Designing a minibinder against FlhC

The target is FlhC from Burkholderiaceae, a transcriptional regulator of flagellar genes.

Target sequence: MRIQQARMLCLMGARAVTIAAATGIRPTDARAIYKETHGTISPPGQTPHSLEWYLERPARRLQASLLLKLYSLCVQSGYSTQQAFIAAYDVYWNIYGTADTSKRQQSERLIDPERGFYLVKRSGNFGALSAPGVGEAIAPLPCRSCGLEILAPAHEAAFVCPQCASGFQNPGHRLCA

The site is mostly helical, including target residues Leu62, Leu66, Lys69, Leu73, Val91 and Ile95, and is bordered by a strand carrying Leu148 and Glu149. The binder has 70 residues and meets it with two helices.

Starting binder: MKKKSKEEKIEEILKKWDGEAPHAIRYLKLYVKFNKNDDDDDDDIEEEVELLSKRLRTSFPKQVARFIAQ

Folding the sequences together gives this model.
């Protein structure tokens, strides 16, 4: 089972370091799987370490918010954190993976498995105490207008999501029925 | 005290996920609307939302079945 999960992550583009961390298999086994799958050794390099990265592009922000929702749903359903990440990322991948609509909107994934794993790993600290310097710099915040939880700066007052901001800036000014 | 079978756990999780699907689809709707351009009409947008929603709904049962079948 863990080997099958590792092969899935590898096919999705995860490097061996992330495969090992996310599945719990030995690093040597993760490197072997990577080499078997791609024909080359796993590239070295820095792992992700910035939470602001998810806020840098609107499409990335929305995809990250969905990934976290799926992850939370899995955890609430009794998955271990490792199982929850793998299940949530697989669902995310199946939604945005091979886009067949092709337009300029190309449904290319913006969050690779390494970035997905980093996000869910740090999500355990989201919603910590709201004191300055406590908790993470970002958190899923409910939109004041529609209630959908979207990643935002953790202490943003009166958060309104991009959809509501563009079309419903002043909800109280709508005509009453 | 009642103990839950694997089949009961699967059904419970699927019911929960099925109830959450409309909420999750809202993220897909925002994504499609946010990334549309001026050439897309409402039918193009609705078609893409339906495609992504179908992918989401078909993925849930597979993941729950795999998790419980361990």
């Amino acid at each position: 089972m863990r080997i099958q999960q590792a092969r899935m992550l590898c096919l999705m583009g995860a490097r061996a370091v992330t495969i090992a961390a996310a599945t719990g298999i030995r690093p040597t086994d993760a490197r072997a799987i990577y080499k078997e799958t791609h024909g080359t050794i796993s590239p070295p390099g820095q792992t992700p370490h910035s939470l602001e990265w998810y806020l840098e592009r609107p499409a990335r922000r929305l995809q990250a918010s969905l990934l976290l929702k799926l992850y939370s749903l899995c955890v609430q359903s009794g998955y271990s954190t490792q199982q929850a990440f793998i299940a949530a990322y697989d669902v995310y991948w199946n939604i945005y993976g091979t886009a067949d609509t092709s337009k300029r909107q190309q449904s290319e994934r913006l969050i690779d498995p390494e970035r997905g794993f980093y996000l869910v790993k740090r999500s355990g600290n989201f919603g910590a105490l709201s004191a300055p310097g406590v908790g993470e710099a970002i958190a899923p915040l409910p939109c004041r207008s529609c209630g959908l939880e979207i990643l935002a700066p953790a202490h943003e007052a009166a958060f309104v999501c991009p959809q509501c901001a563009s079309g419903f800036q002043n909800p109280g000014h709508r005509l009453c029925a | 005290m009642k103990k839950k079978s694997k089949e009961e756990k699967i059904e419970e999780i699927l019911k929960k996920w099925d109830g959450e699907a409309p909420h999750a689809i809202r993220y897909l709707k925002l994504y499609v609307k946010f990334n549309k351009n001026d050439d897309d009409d409402d039918d193009d947008i609705e078609e893409e939302v339906e495609l992504l929603s179908k992918r989401l709904r078909t993925s849930f049962p597979k993941q729950v079945a795999r998790f419980i079948a361990q």

All structures here are models of the target with its binder, so every outcome is a prediction, not a measurement. Each round substitutes binder residues in the best design so far and is judged against that design.

Round 1. The pair p.Leu30Gln + p.Tyr31Arg is computed to be strongly unfavorable. In the first helix, Leu30 rests against target Leu62, Leu148 and Gln163, and Tyr31 against target Ala59, Gln63 and Tyr96. The variant cannot be placed reliably. Added polarity may suit this largely nonpolar patch poorly, though neither substitution is tested alone.

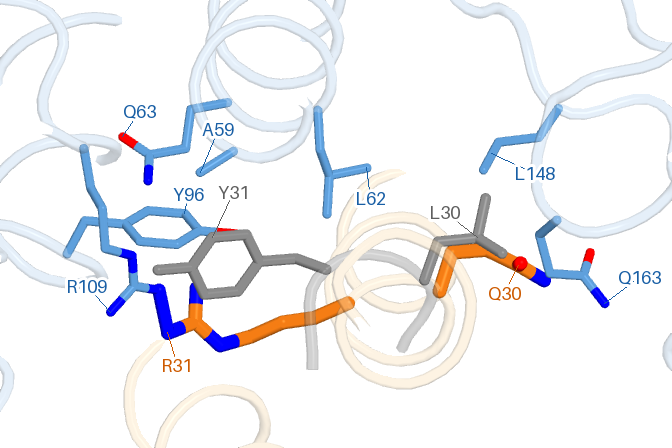
Binder p.Leu30Gln + p.Tyr31Arg near target Leu62, Tyr96 and Leu148, with old side chains gray, new ones orange and target residues blue. Only one of the repeated predictions is pictured each time, with dashes for its possible hydrogen bonds; the text counts only contacts that most of the models share.

Round 2. For p.Tyr27Phe + p.Lys36Phe, the computed effect is very unfavorable. Tyr27, in the first helix, contacts target Ser65, Leu66, Lys69 and Leu148 and hydrogen-bonds to the Glu149 backbone, while loop residue Lys36 only grazes target Arg104. No dependable pose emerges. Phenylalanine lacks tyrosine's hydroxyl, a plausible cost, but the loop change could also matter.

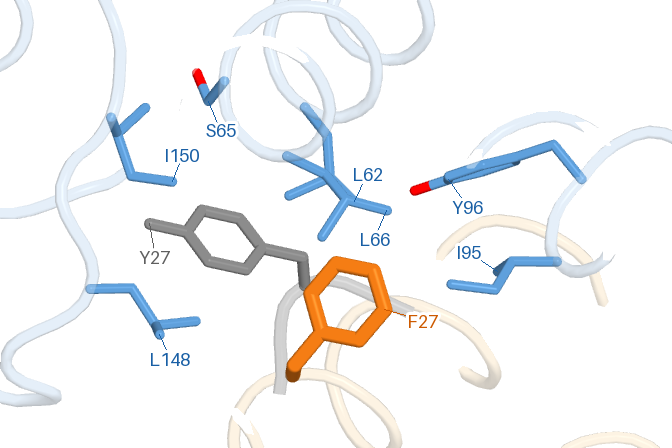
Binder p.Tyr27Phe beside target Ser65, Leu66 and Leu148.

Round 3. On its own, p.Arg55Ile is computed to be highly unfavorable. Arg55, in the second helix, lies against target Asn94 and Ile95 and hydrogen-bonds to the Ile95 backbone. With isoleucine the pose is uncertain, perhaps because this shorter side chain cannot donate that bond.

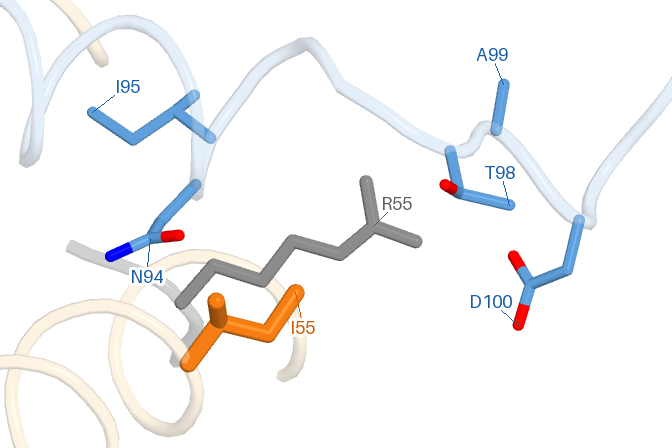
Binder p.Arg55Ile near target Asn94 and Ile95, with the variant overlaid on the earlier pose.

Round 4. Together, p.Arg26Pro + p.Phe67Leu are computed to be strongly unfavorable. Arg26 touches target Leu148 and hydrogen-bonds to the Cys146 backbone, and Phe67, late in the second helix, leans on target Tyr79 and Gln83. The model finds no convincing placement. Proline may disrupt the first helix and leucine offers less surface, so either could be responsible.

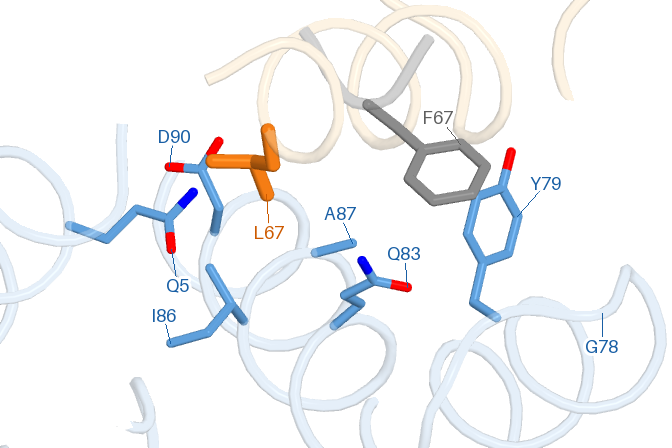
Binder p.Phe67Leu beside target Tyr79 and Gln83.

Round 5. The substitution p.Asn37Glu is computed to be unfavorable. Loop residue Asn37 brushes target Arg104, whereas glutamate keeps no lasting contact, and binder Glu48 loses its hydrogen bond to target Ser107. Another negative charge beside the binder's run of aspartates may unsettle the loop.

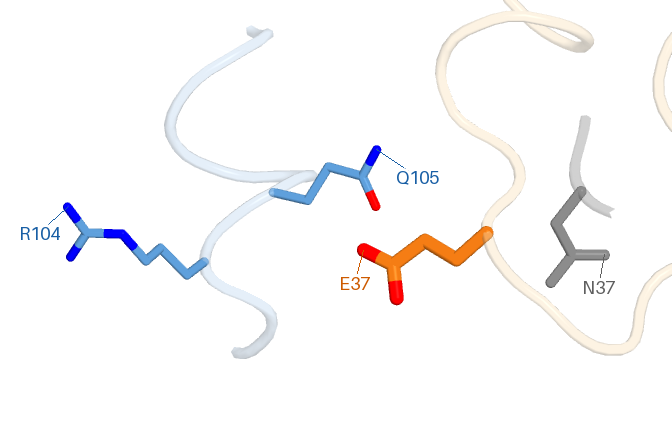
Binder p.Asn37Glu near target Arg104 and Gln105.

Round 6. With p.Leu56Phe, the computed result is markedly unfavorable. Both leucine and phenylalanine at this second-helix position sit against target Ile95, so the contacts do not explain the loss. The ring may simply be too bulky.

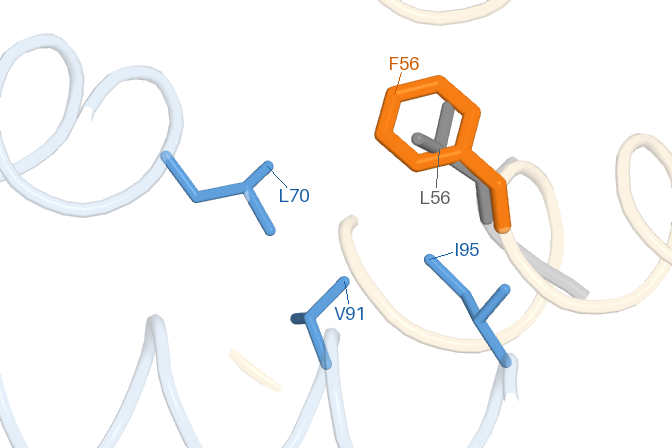
Binder p.Leu56Phe near target Leu70, Val91 and Ile95.

Round 7. Combining p.Glu20Asp + p.Phe67Lys is computed to be very unfavorable. Glu20, in the first helix, forms a salt bridge with target Lys69 and touches Leu73, while Phe67 meets target Tyr79 and Gln83. The variant's position is unresolved. Aspartate has less reach and lysine replaces a ring with a charge, but their effects cannot be separated.

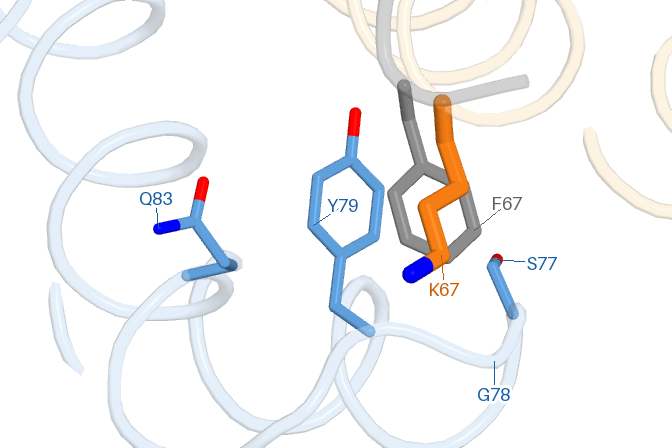
Binder p.Phe67Lys beside target Tyr79 and Gln83.

Round 8. A large unfavorable effect is computed for p.Tyr27Asp + p.Phe67Val. The rings that cover target Leu66 and Leu148 at one position and target Tyr79 at the other both disappear, and no reliable pose results. Lost packing is a likely cause, and aspartate might also be repelled by target Glu149.

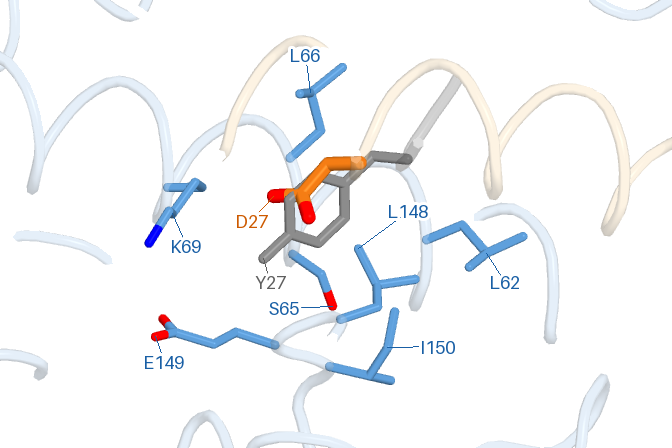
Binder p.Tyr27Asp among target Leu66, Lys69, Leu148 and Glu149.

Round 9. The single change p.Val32Tyr is computed to be strongly unfavorable. Val32, in the first helix, has no persistent target contact, yet tyrosine leaves the complex poorly defined. Contacts offer no explanation, though a large ring could crowd the binder's own fold.

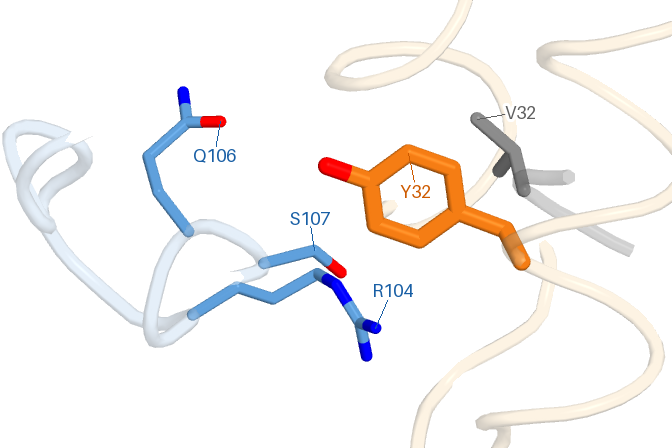
Binder p.Val32Tyr near target Arg104, Gln106 and Ser107.

Round 10. The single change p.Ala24Tyr is computed to be favorable and becomes the best design so far. Ala24, in the first helix, scarcely reaches target Leu66, whereas tyrosine lies against Leu66, Lys69 and Leu148, probably filling space that alanine leaves empty. The binder shifts, and its Ile13 gains target Leu73 and Gln76. There are apparent costs: binder Glu20 leaves target Leu73, binder Tyr27 leaves target Ser65 and Leu66, and binder Lys16 approaches the like charge of target Lys69.

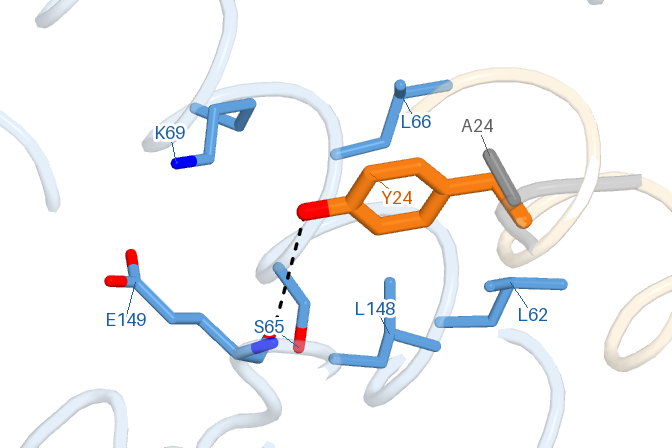
Binder p.Ala24Tyr beside target Leu66, Lys69 and Leu148, with the old binder overlaid on the new pose.

Round 11. Applied to the Tyr24 design, p.Leu52Glu + p.Arg55His is computed to be highly unfavorable. In the second helix, Leu52 lightly touches target Ile95, Ala99 and Gln105, and Arg55 still bonds to the Ile95 backbone. The variant has no trustworthy pose. Histidine, like isoleucine in round 3, lacks arginine's reach, although the new charge at position 52 may contribute.

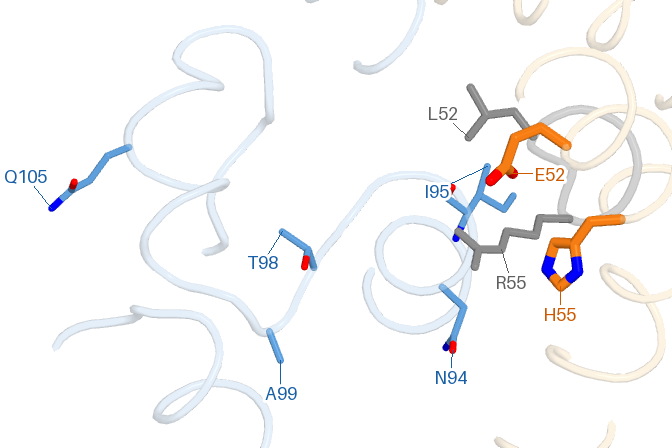
Binder p.Leu52Glu + p.Arg55His near target Asn94, Ile95 and Gln105.

Round 12. For p.Lys36Leu + p.Asp40Ala, the computed outcome is very unfavorable. In the binder's loop, Lys36 skims target Arg104 and Asp40 forms a salt bridge with it. Alanine cannot make that bridge, which may help explain the uncertain placement, but neither change is isolated.

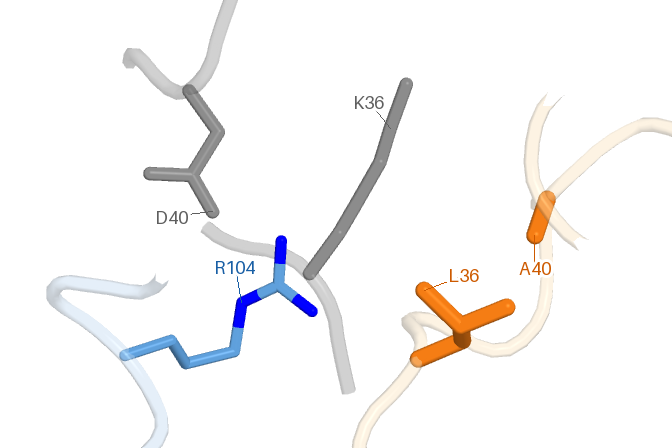
Binder p.Lys36Leu + p.Asp40Ala near target Arg104, with the variant overlaid on the earlier pose.

Round 13. By itself, p.Phe67Leu is computed to be strongly unfavorable. Phenylalanine now contacts target Gly78 and Tyr79, and leucine keeps only Tyr79. The binder moves, gaining a hydrogen bond from its His23 to the target Cys146 backbone and contacts with target Cys161 and Gln106, and easing the Lys16 charge conflict. These gains do not compensate. A broad ring seems to matter here, consistent with rounds 4, 7 and 8.

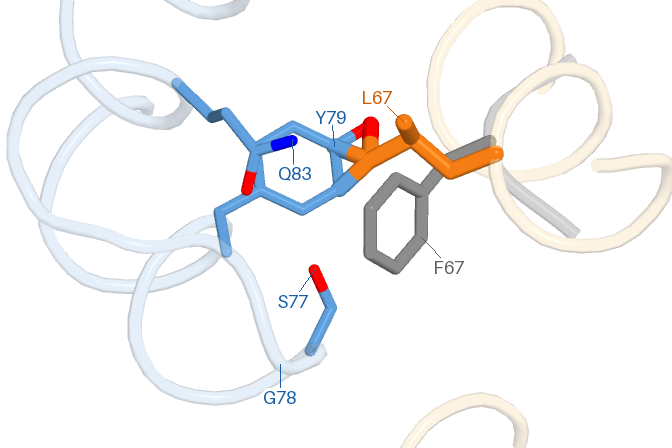
Binder p.Phe67Leu beside target Gly78 and Tyr79.

Round 14. Introducing p.Leu56Asp is computed to be markedly unfavorable. Leu56 now sits against target Leu66 and Ile95, and with aspartate the pose is indeterminate. Burying a charge between nonpolar side chains is costly. Taken with round 6, this suggests a need for both nonpolar character and moderate size.

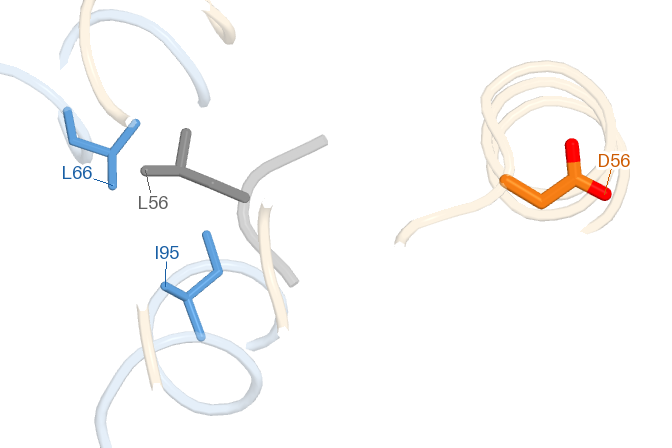
Binder p.Leu56Asp near target Leu66 and Ile95, with the variant overlaid on the earlier pose.

Round 15. The computed effect of p.Phe60Gly is highly unfavorable. Phe60, in the second helix, covers target Leu70, Leu73 and Cys74, while the glycine variant cannot be positioned with confidence. Removing the side chain probably leaves a cavity and may also loosen the helix.

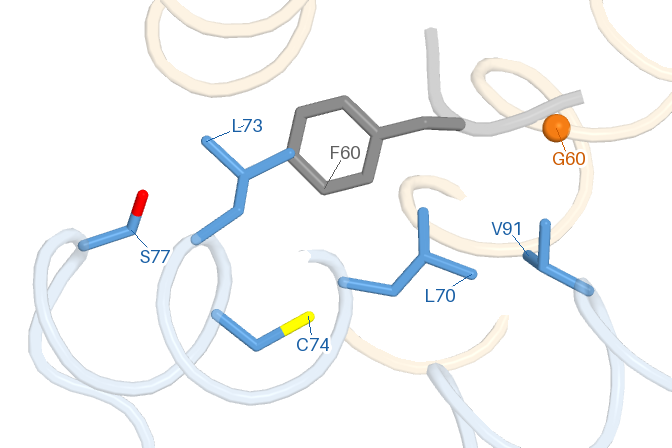
Binder p.Phe60Gly beside target Leu70, Leu73 and Cys74.

Round 16. The substitution p.Leu51Tyr is computed to be very unfavorable. Leu51, in the second helix, makes no regular target contact. Tyrosine hydrogen-bonds to target Thr98, the pose shifts, and binder Arg55 gains a bond to the target Asn94 backbone. These contacts leave the loss unexplained, and show that extra hydrogen bonds need not improve a design.

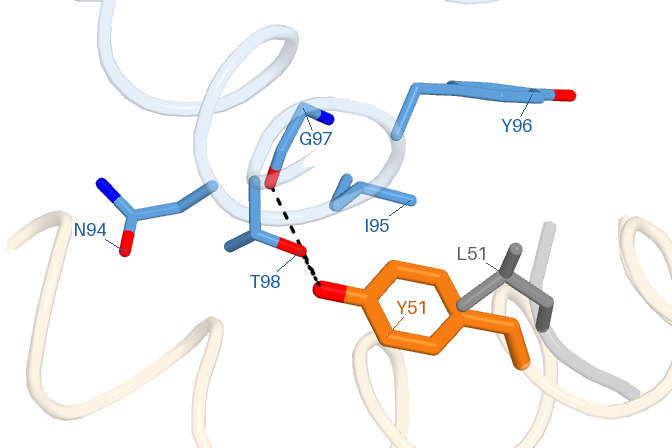
Binder p.Leu51Tyr near target Asn94 and Thr98, with the old binder overlaid on the new pose.

Round 17. The pair p.Leu28Ile + p.Tyr31Ser is computed to be favorable and is kept. In the first helix, Leu28 contacts target Tyr96, and Tyr31 meets target Pro58 and Ala59. Both replacements touch only lightly, Ile28 near target Leu66, Ile95 and Tyr96, and Ser31 near target Ala59, Leu62, Gln63 and Tyr96. As the binder shifts, its Tyr24 gains target Leu70 and Leu73. Binder Lys16 moves away from target Lys69 and hydrogen-bonds to Gln76, though binder Ile13 loses target Leu73 and Gln76. Less bulk may let the helix settle better, but neither substitution can be credited alone.

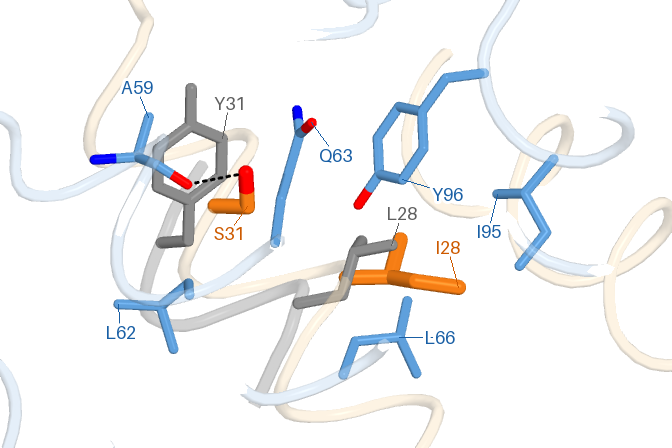
Binder p.Leu28Ile + p.Tyr31Ser near target Ala59, Leu62 and Tyr96, with the old binder overlaid on the new pose.

The best design overall carries p.Ala24Tyr + p.Leu28Ile + p.Tyr31Ser. It is computed to be far more favorable than the start, and its interface is modeled with confidence.

Final binder: MKKKSKEEKIEEILKKWDGEAPHYIRYIKLSVKFNKNDDDDDDDIEEEVELLSKRLRTSFPKQVARFIAQ

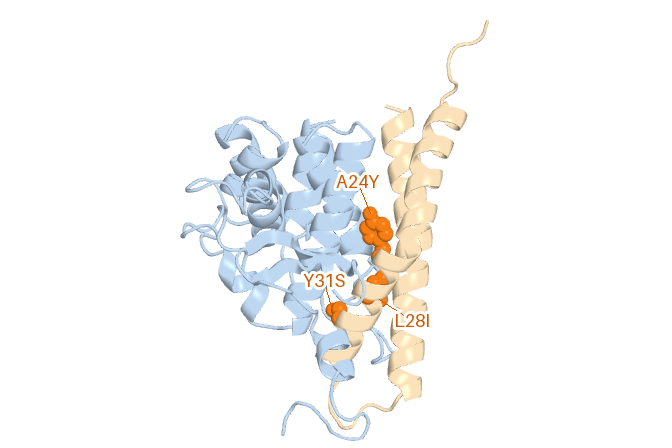
The final complex, with the target pale blue, the binder pale orange and side chains that differ from the start as orange spheres.

On the binder's first helix, the predictions favor a large aromatic side chain at position 24, spanning target Leu66, Lys69, Leu70 and Leu73. They also favor Ile28 with a small Ser31, as a pair. Tyr27, bonded to the target Glu149 backbone, and Leu30, against target Leu62, look worth keeping, although they are only changed alongside other residues. Binder Trp17 and Phe34 add untested packing against target Leu73 and Leu62, respectively.

On the second helix, the predictions favor a long hydrogen-bond donor, Arg55, and a medium nonpolar residue, Leu56, both at target Ile95. They also favor aromatic rings at Phe60 and Phe67, against target Leu73 and Tyr79, respectively. They argue against shrinking those rings, putting charge or extra bulk at position 56, placing tyrosine at 32 or 51, and adding negative charge at 37.